The target is the bacterial nitrogen regulatory protein P-II 2, possibly one domain of it: MQLVTAIIQPFMVDRLTRALRKANVPGYTVIDVEGSVNVADEPVSAMPRVRVDVAVNDARADEVMEIMANTVRTHQKGDGIVYAIPISRFVHIETGKADMKALE
The starting binder, a 93-residue minibinder, is the first baseline: SVAAQIRWVKETLAKYAEALRNSKITQKEIEAFQKFREQQPGSGAAVKVLKDTSGKVPLERLEALLEYLEKNPGDEDVLNFLKAIMRQAVRNN

Co-folded model of the target and the binder:
Amino acid sequence: MQLVTAIIQPFMVDRLTRALRKANVPGYTVIDVEGSVNVADEPVSAMPRVRVDVAVNDARADEVMEIMANTVRTHQKGDGIVYAIPISRFVHIETGKADMKALE
Amino acid sequence: SVAAQIRWVKETLAKYAEALRNSKITQKEIEAFQKFREQQPGSGAAVKVLKDTSGKVPLERLEALLEYLEKNPGDEDVLNFLKAIMRQAVRNN
Repeated sequence: MQLVTAIIQPFMVDRLTRALRKANVPGYTVIDVEGSVNVADEPVSAMPRVRVDVAVNDARADEVMEIMANTVRTHQKGDGIVYAIPISRFVHIETGKADMKALE
Repeated sequence: SVAAQIRWVKETLAKYAEALRNSKITQKEIEAFQKFREQQPGSGAAVKVLKDTSGKVPLERLEALLEYLEKNPGDEDVLNFLKAIMRQAVRNN
């Protein structure tokens, strides 16, 4: 399984969560964070950002990353990043299942 | 509903007006949103509001954008922007 994370502009969050629901992503977590923007050689000011986490099966990770990136892209500084990291161990608390296949 | 969300934005803007009035963070967010909207087809009315208020403090720019949204409740991107600013205002106070 992969944890897919996007760090995005706050005004894009509803657009992104709608796209995830349309893609039948089983769930996501939204976290208000602060992050530096691309400010070359200047003191970096913290800007409001939103972190969106999605746990998905390995087969869907590239698809979900592409959906998230395409949905929020404006081609300007501050668009954010998306990345995926492996989840070494996973448990769905309600069911005790160890993967997302049991949830889909 | 859209109407309930606009009402919440209006109430929240009034509640945190002092915190928003001269917020430099909010100024940067308005600028980022304006650049995004300038790239969108059919966004001329909202972009005009942002350009017409470019010399005003952040609070007055948000108030003008809310007035626009009350007349144009179908503009989801403006609604989502104002909601994002209100979420931050609630979180920080």

The structures here are predicted, and the verdicts on binding are computed from them, not measured.

The target site mixes greasy and charged residues. Target helix residues P10, F11, M12 and V13 lie close to D14, R15 and R18, so a nonpolar patch sits beside both negative and positive charge. Strand residues D32, M47, P48 and V50 add to the surface, as do loop residues Q9, S45, A46, T74 and Q76.

The binder meets this site with two helices. On helix 2, I25 contacts target M47 and P48, K28 contacts M47, F33 contacts F11, and F36 covers F11, M12 and T74. K35 touches target Q76 and hydrogen-bonds to it through its own backbone. On helix 5, F81 and A84 rest against F11, with A84 also meeting P10, while N80 touches D14 and Q88 touches P48. Charge pairs join binder E76 to target R18, K83 to D14 and R87 to D32, and R91 also contacts D32.

The first candidate carries I25Q, on binder helix 2. Log: mut=I25Q vs ref=the baseline -> far worse, as predicted binding. I25 is a nonpolar side chain set against target M47 and P48. With Q25 the model no longer settles on a trustworthy arrangement, so no replacement contacts can be read. A likely reason is that glutamine is polar where the target offers a greasy surface. The baseline stays as it was.

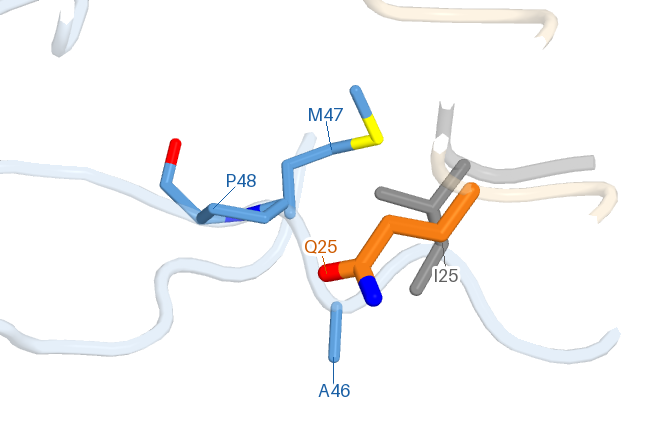
Close-up of I25Q, with the old side chain gray, the new one orange and target residues A46, M47 and P48 blue. Throughout, dashed lines are the polar contacts of just the one model drawn; the discussion ignores those that don't recur across predictions.

The next candidate joins two changes on helix 5, D77Y/K83Y. Flag on D77Y/K83Y: possible affinity loss, a large one by the computed ranking. In the baseline, D77 only grazes target R15, while K83 forms a salt bridge with target D14. The variant has no reliable pose. Tyrosine carries no charge to offer either partner, which probably hurts, but the changes came together and neither can be blamed alone. The baseline is kept.

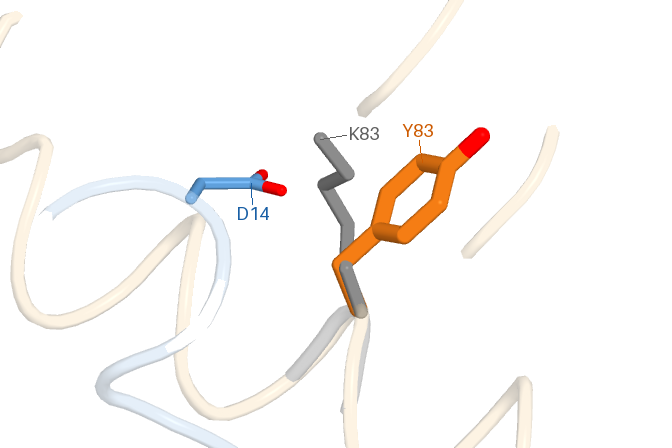
Close-up of K83Y from the D77Y/K83Y candidate, laid onto the earlier design's pose, with target residue D14.

Another pair follows, E29F on helix 2 and Q88Y on helix 5. Per the model, binding after E29F/Q88Y, relative to the baseline, moves downward, by a plain margin. E29 has only a light touch on target P10, M47 and P48; F29 settles firmly on P10 and P48. Q88 sits on P48, and Y88 does too. The contacts look as good or fuller, so they don't explain the drop, and the pair leaves its source open. The baseline does not change.

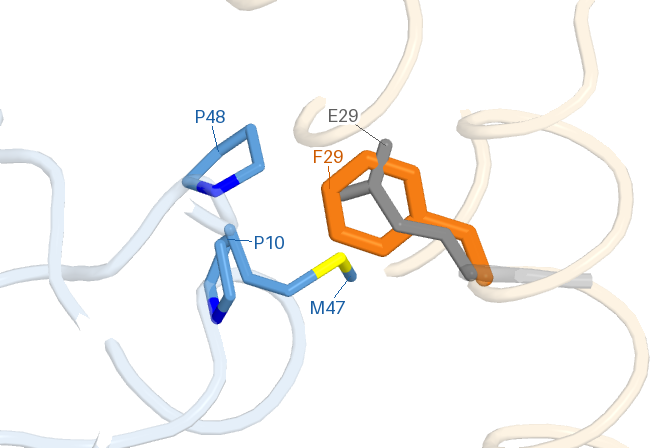
Close-up of E29F from the E29F/Q88Y candidate, with target residues P10, M47 and P48.

N80K/Q88W is the next candidate, with both changes on helix 5. Log: mut=N80K/Q88W vs ref=the baseline -> far worse, on the computed ranking. N80 rests against target D14 and Q88 against target P48, and neither new side chain can be placed with confidence. Lysine's positive charge might have been expected to suit D14, but target R15 and R18 are also close by and would repel it. Tryptophan is also much bulkier than glutamine. Which change matters more can't be told, and the baseline remains.

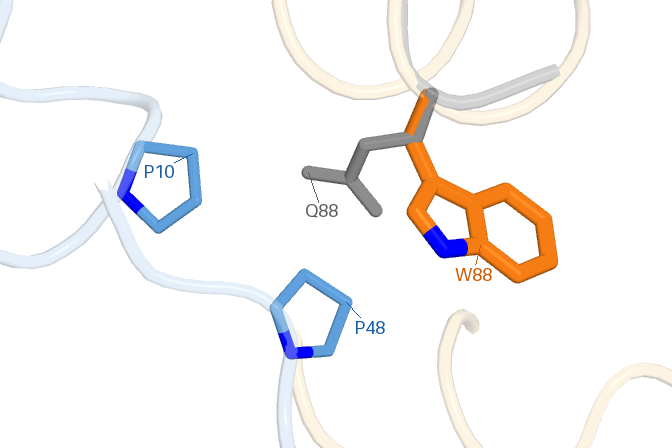
Close-up of Q88W from the N80K/Q88W candidate, laid onto the earlier design's pose, with target residues P10 and P48.

The next candidate returns to helix 2 with E29I alone. Flag on E29I: possible affinity loss, plain rather than large in the computed ranking. E29 makes only slight contact with target P10, M47 and P48, and the model gives no dependable placement for I29. Isoleucine swaps a charged, water-friendly side chain for a greasy one, and here that apparently earns no secure hold on the nearby prolines and methionine. The baseline carries on unchanged.

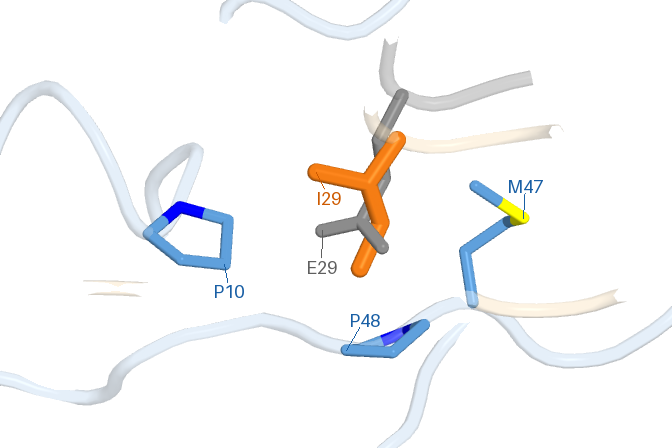
Close-up of E29I, with target residues P10, M47 and P48.

E18G/F81L pairs a helix 1 change with one on helix 5. Per the model, binding after E18G/F81L, relative to the baseline, moves upward, by a plain margin. Residue 18 has no steady target contact before or after. At position 81, leucine keeps the hold on target F11 that phenylalanine had. Nearby, binder F36 gains contact with target R15, while A84 loses its contact with F11. Leucine is smaller but still nonpolar, which may be why F11 accepts it; the gain itself can't be assigned to either change. This design becomes the new baseline.

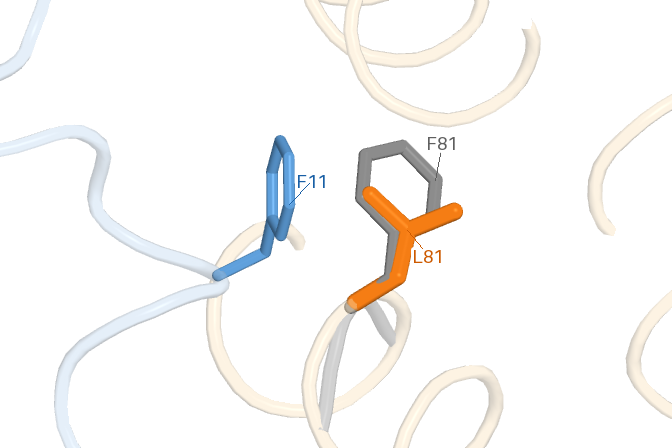
Close-up of F81L from the E18G/F81L candidate, with target residue F11.

On helix 5 of the new baseline, the next candidate makes D77S. Log: mut=D77S vs ref=the baseline -> far worse, by prediction. In this baseline D77 forms a salt bridge with target R15. Serine is polar but uncharged, so it cannot replace that pairing, and the model finds no pose for it that can be trusted. Losing the negative charge opposite R15 is the likely reason. The baseline holds.

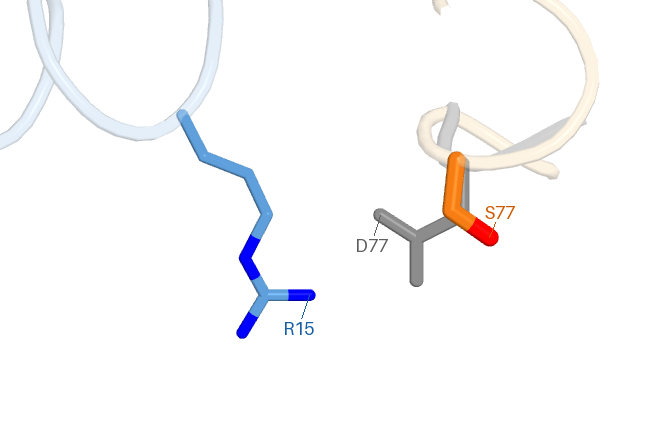
Close-up of D77S, laid onto the earlier design's pose, with target residue R15.

Helix 2 is changed again, with F33R. Flag on F33R: possible affinity loss, a large one in the computed ranking. F33 lies against target F11, one aromatic ring meeting another. Arginine brings a long, positively charged side chain instead, and the predicted interface loses its definition. The plausible reading is that charge is poorly matched to the greasy surface of F11. The baseline is unchanged.

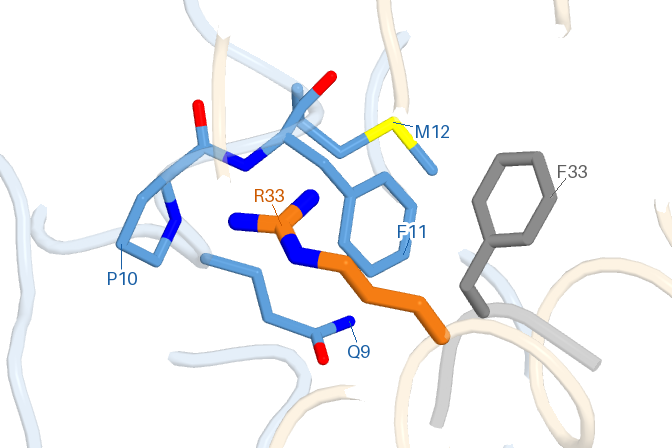
Close-up of F33R, laid onto the earlier design's pose, with target residues Q9, P10, F11 and M12.

The next candidate carries E29L, also on helix 2. Per the model, binding after E29L, relative to the baseline, moves downward, plainly but not drastically. The light touch of E29 on target P10, M47 and P48 becomes firmer contact between L29 and both prolines. Elsewhere, binder Q39 loses the hydrogen bond its side chain makes to the backbone of target T74. That loss may outweigh the added greasy contact, though this is only an inference. The baseline stays.

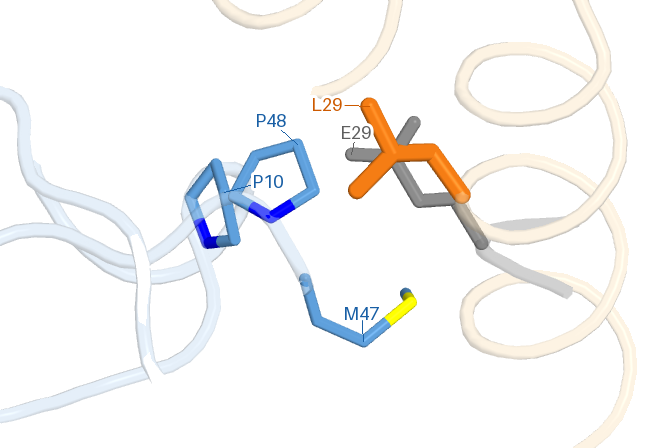
Close-up of E29L, with target residues P10, M47 and P48.

N80D changes one residue on helix 5. Log: mut=N80D vs ref=the baseline -> better, as modelled. N80 rests against target D14. D80 is close to D14 as well, and there the two negative charges should repel, but it also forms a salt bridge with target R18. Binder Q88 gains contact with target P10. The pairing with R18 may more than pay for the strain beside D14. N80D is carried forward as the new baseline.

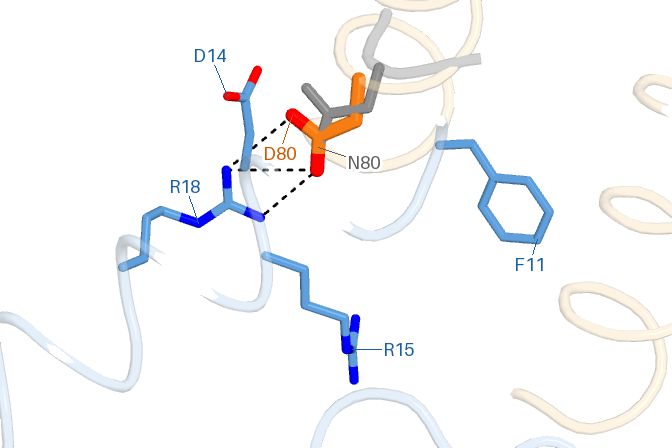
Close-up of N80D, with target residues F11, D14, R15 and R18.

The same position is changed again in the next candidate, D80G. Flag on D80G: possible no-op for affinity, with the computed ranking about level. Glycine has no side chain to pair with target R18 and only brushes F11 and D14. The rest of helix 5 shifts its contacts: binder D77 now forms a salt bridge with R18 and E76 touches it, while Q88 loses P10 and R91 loses its salt bridge with target D32. These gains and losses may roughly cancel. With no predicted advantage, the change is not adopted and D80 stays in the baseline.

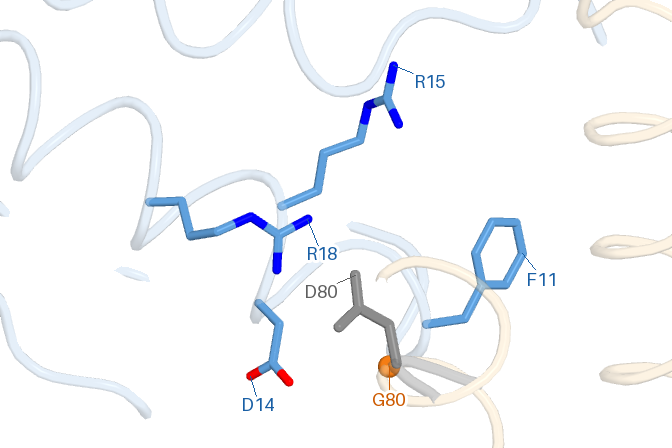
Close-up of D80G, with target residues F11, D14, R15 and R18.

Helix 2 supplies the next candidate, F36R. Per the model, binding after F36R, relative to the baseline, moves downward, and by a large margin. F36 is a broad contact, lying over target F11, M12 and T74. With arginine there, no dependable arrangement emerges. A positive charge is a poor substitute for an aromatic ring on F11 and M12, and target R15 close by would probably repel it too. The baseline is retained.

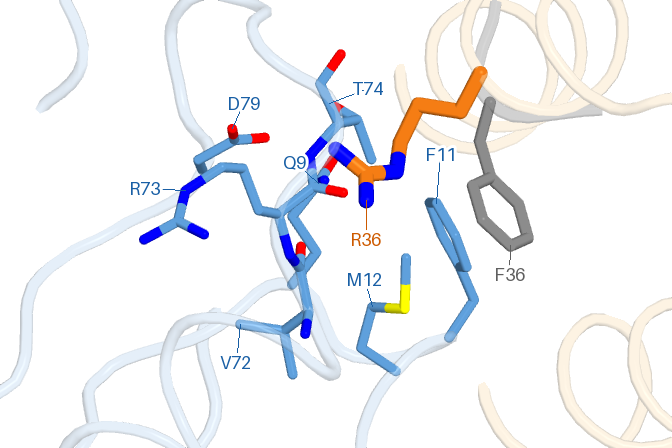
Close-up of F36R, laid onto the earlier design's pose, with target residues Q9, F11, M12, V72, R73, T74 and D79.

F36T tests a small, polar side chain at the same place. Log: mut=F36T vs ref=the baseline -> far worse, in the predicted ranking. This time the new contacts can be read. T36 still touches target T74 and adds a hydrogen bond to target Q76, but the contacts with F11 and M12 are gone. Threonine is probably too small to cover that greasy pair, and one hydrogen bond doesn't appear to make up for it. The baseline stands.

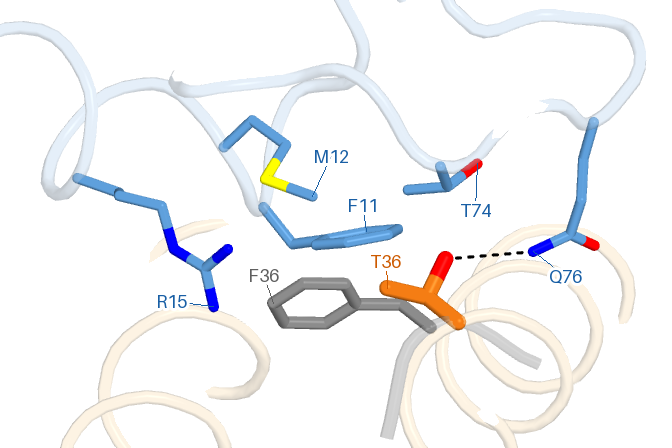
Close-up of F36T, with target residues F11, M12, R15, T74 and Q76.

On helix 5, the next candidate is L81G. Flag on L81G: possible affinity loss, again a large one by computation. L81 rests on target F11, and glycine leaves only a faint contact there. Binder R87 also loses its salt bridge with target D32, and Q88 loses its contact with P10. The missing nonpolar side chain is the likeliest cause, with the other losses perhaps following from it. L81 remains in the baseline.

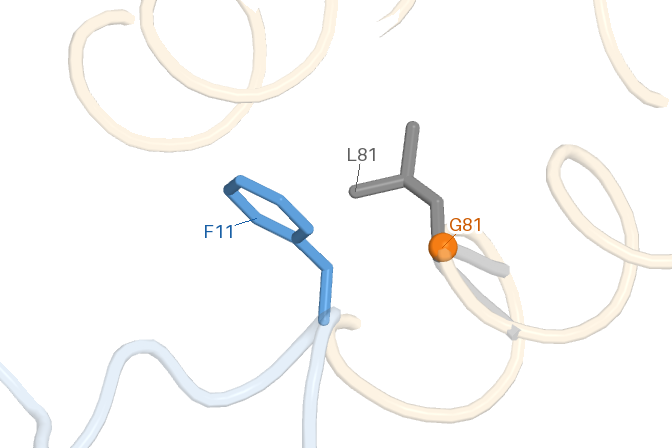
Close-up of L81G, with target residue F11.

R37K is a change on helix 2 that keeps the positive charge. Per the model, binding after R37K, relative to the baseline, moves upward, by a plain margin. Neither R37 nor K37 has a steady contact with the target, and no other contact is seen to change. The contacts therefore give no reason for the gain. The change is carried forward, and the design with K37 is the new baseline.

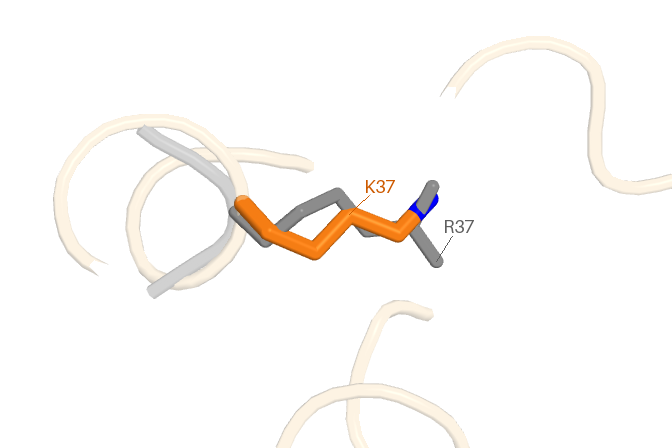
Close-up of R37K, where no target residue is close enough to be drawn.

The next candidate makes Q40H, in a binder loop. Log: mut=Q40H vs ref=the baseline -> worse, on the computed ranking. Q40 has a slight contact with target R15, and H40 has no steady contact at all. Binder F36 also gives up its contact with R15. The weaker hold around R15 may account for the drop. The baseline is not replaced.

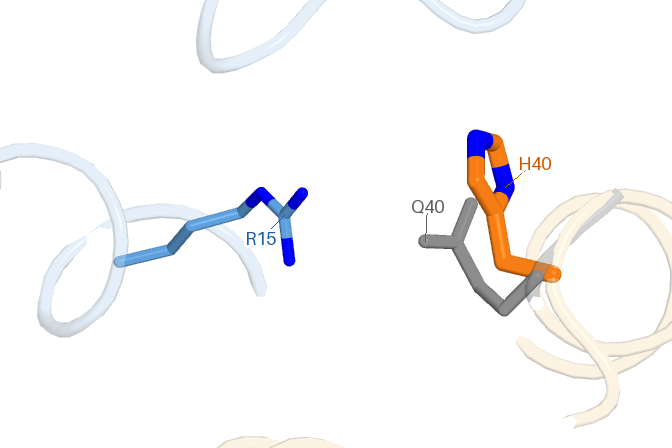
Close-up of Q40H, with target residue R15.

A32L enlarges a small side chain on helix 2. Flag on A32L: possible affinity loss, of plain size in the model. A32 lies lightly against target Q9 and F11. With leucine, those touches give way to a hydrogen bond from the binder's own backbone at position 32 to target Q76. Leucine is nonpolar like alanine but bulkier, so the space here may be too tight for it. The baseline keeps A32.

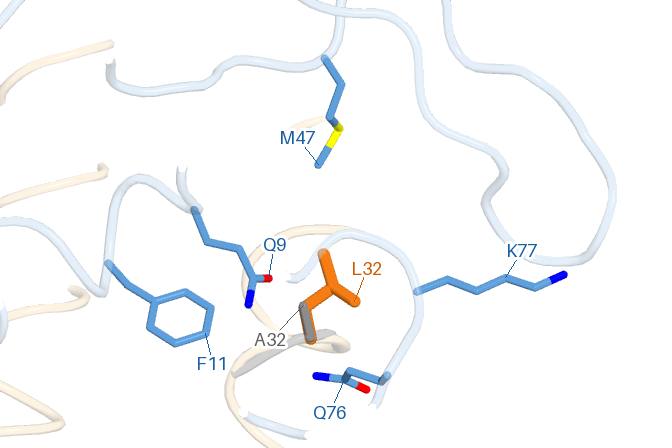
Close-up of A32L, with target residues Q9, F11, M47, Q76 and K77.

F36L/K83R joins a helix 2 change to a helix 5 change. Per the model, binding after F36L/K83R, relative to the baseline, moves downward, by a large margin. L36 keeps target F11, M12 and T74 but loses the contact F36 has with R15. R83 keeps the salt bridge K83 makes with D14. Elsewhere, binder A32 gains F11 and E76 gains a salt bridge with R18, while Q88 loses P10. Leucine's smaller, non-aromatic side chain may cover less of the site, but the pair doesn't isolate that effect. The baseline is unchanged.

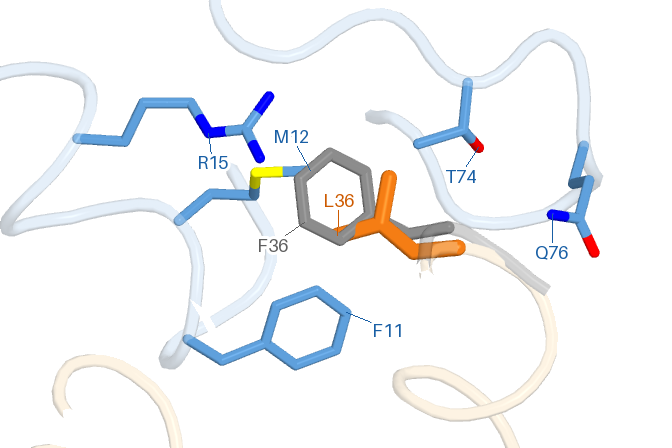
Close-up of F36L from the F36L/K83R candidate, with target residues F11, M12, R15, T74 and Q76.

The best design overall is therefore the baseline with E18G, F81L, N80D and R37K, predicted to be far better than the starting binder: SVAAQIRWVKETLAKYAGALRNSKITQKEIEAFQKFKEQQPGSGAAVKVLKDTSGKVPLERLEALLEYLEKNPGDEDVLDLLKAIMRQAVRNN

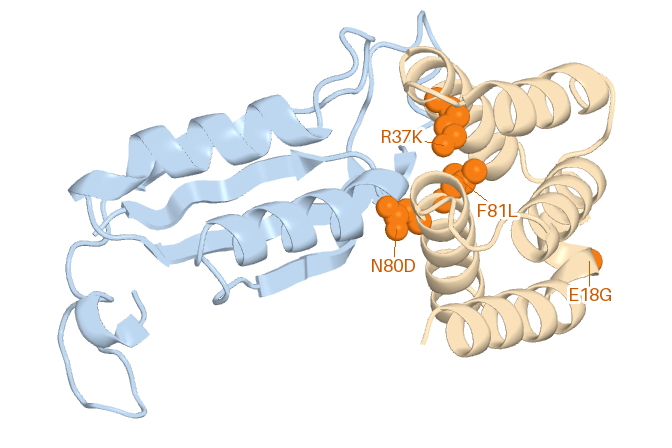
The whole final complex, with the target pale blue, the binder pale orange and the side chains that differ from the start shown as orange spheres.

What this target wants, as far as the predictions show, is a greasy core with well-placed charges around it. On helix 2, they favor nonpolar side chains at I25, against target M47 and P48, and at F33, against F11. F36 matters as well: arginine and threonine are each predicted to be far worse there, and leucine does no better, though it was tried only alongside K83R. On helix 5, position 81 needs a nonpolar side chain over F11. Leucine serves in the best design and glycine costs a great deal, but leucine's edge over phenylalanine is unproven because it arrived with E18G.

Charge should match its partner. The predictions favor a negative D77 facing target R15. K83 pairs with D14, but its replacements were tried only in combinations, so its own weight is uncertain. R87 and R91 pair with D32 in the best design and were never changed directly. At position 80, aspartate is predicted to beat asparagine, yet glycine matches aspartate, so the salt bridge with R18 looks helpful but replaceable.

More contact is not always better. Greasy replacements at E29 never help, although phenylalanine came with Q88Y, and a larger side chain at A32 is also disfavored. Q40 is best left alone on present evidence. Large aromatics at Q88 appear only in losing pairs, so that position is unresolved. The gain from R37K, away from the target, remains unexplained and is better treated as an observation than a rule.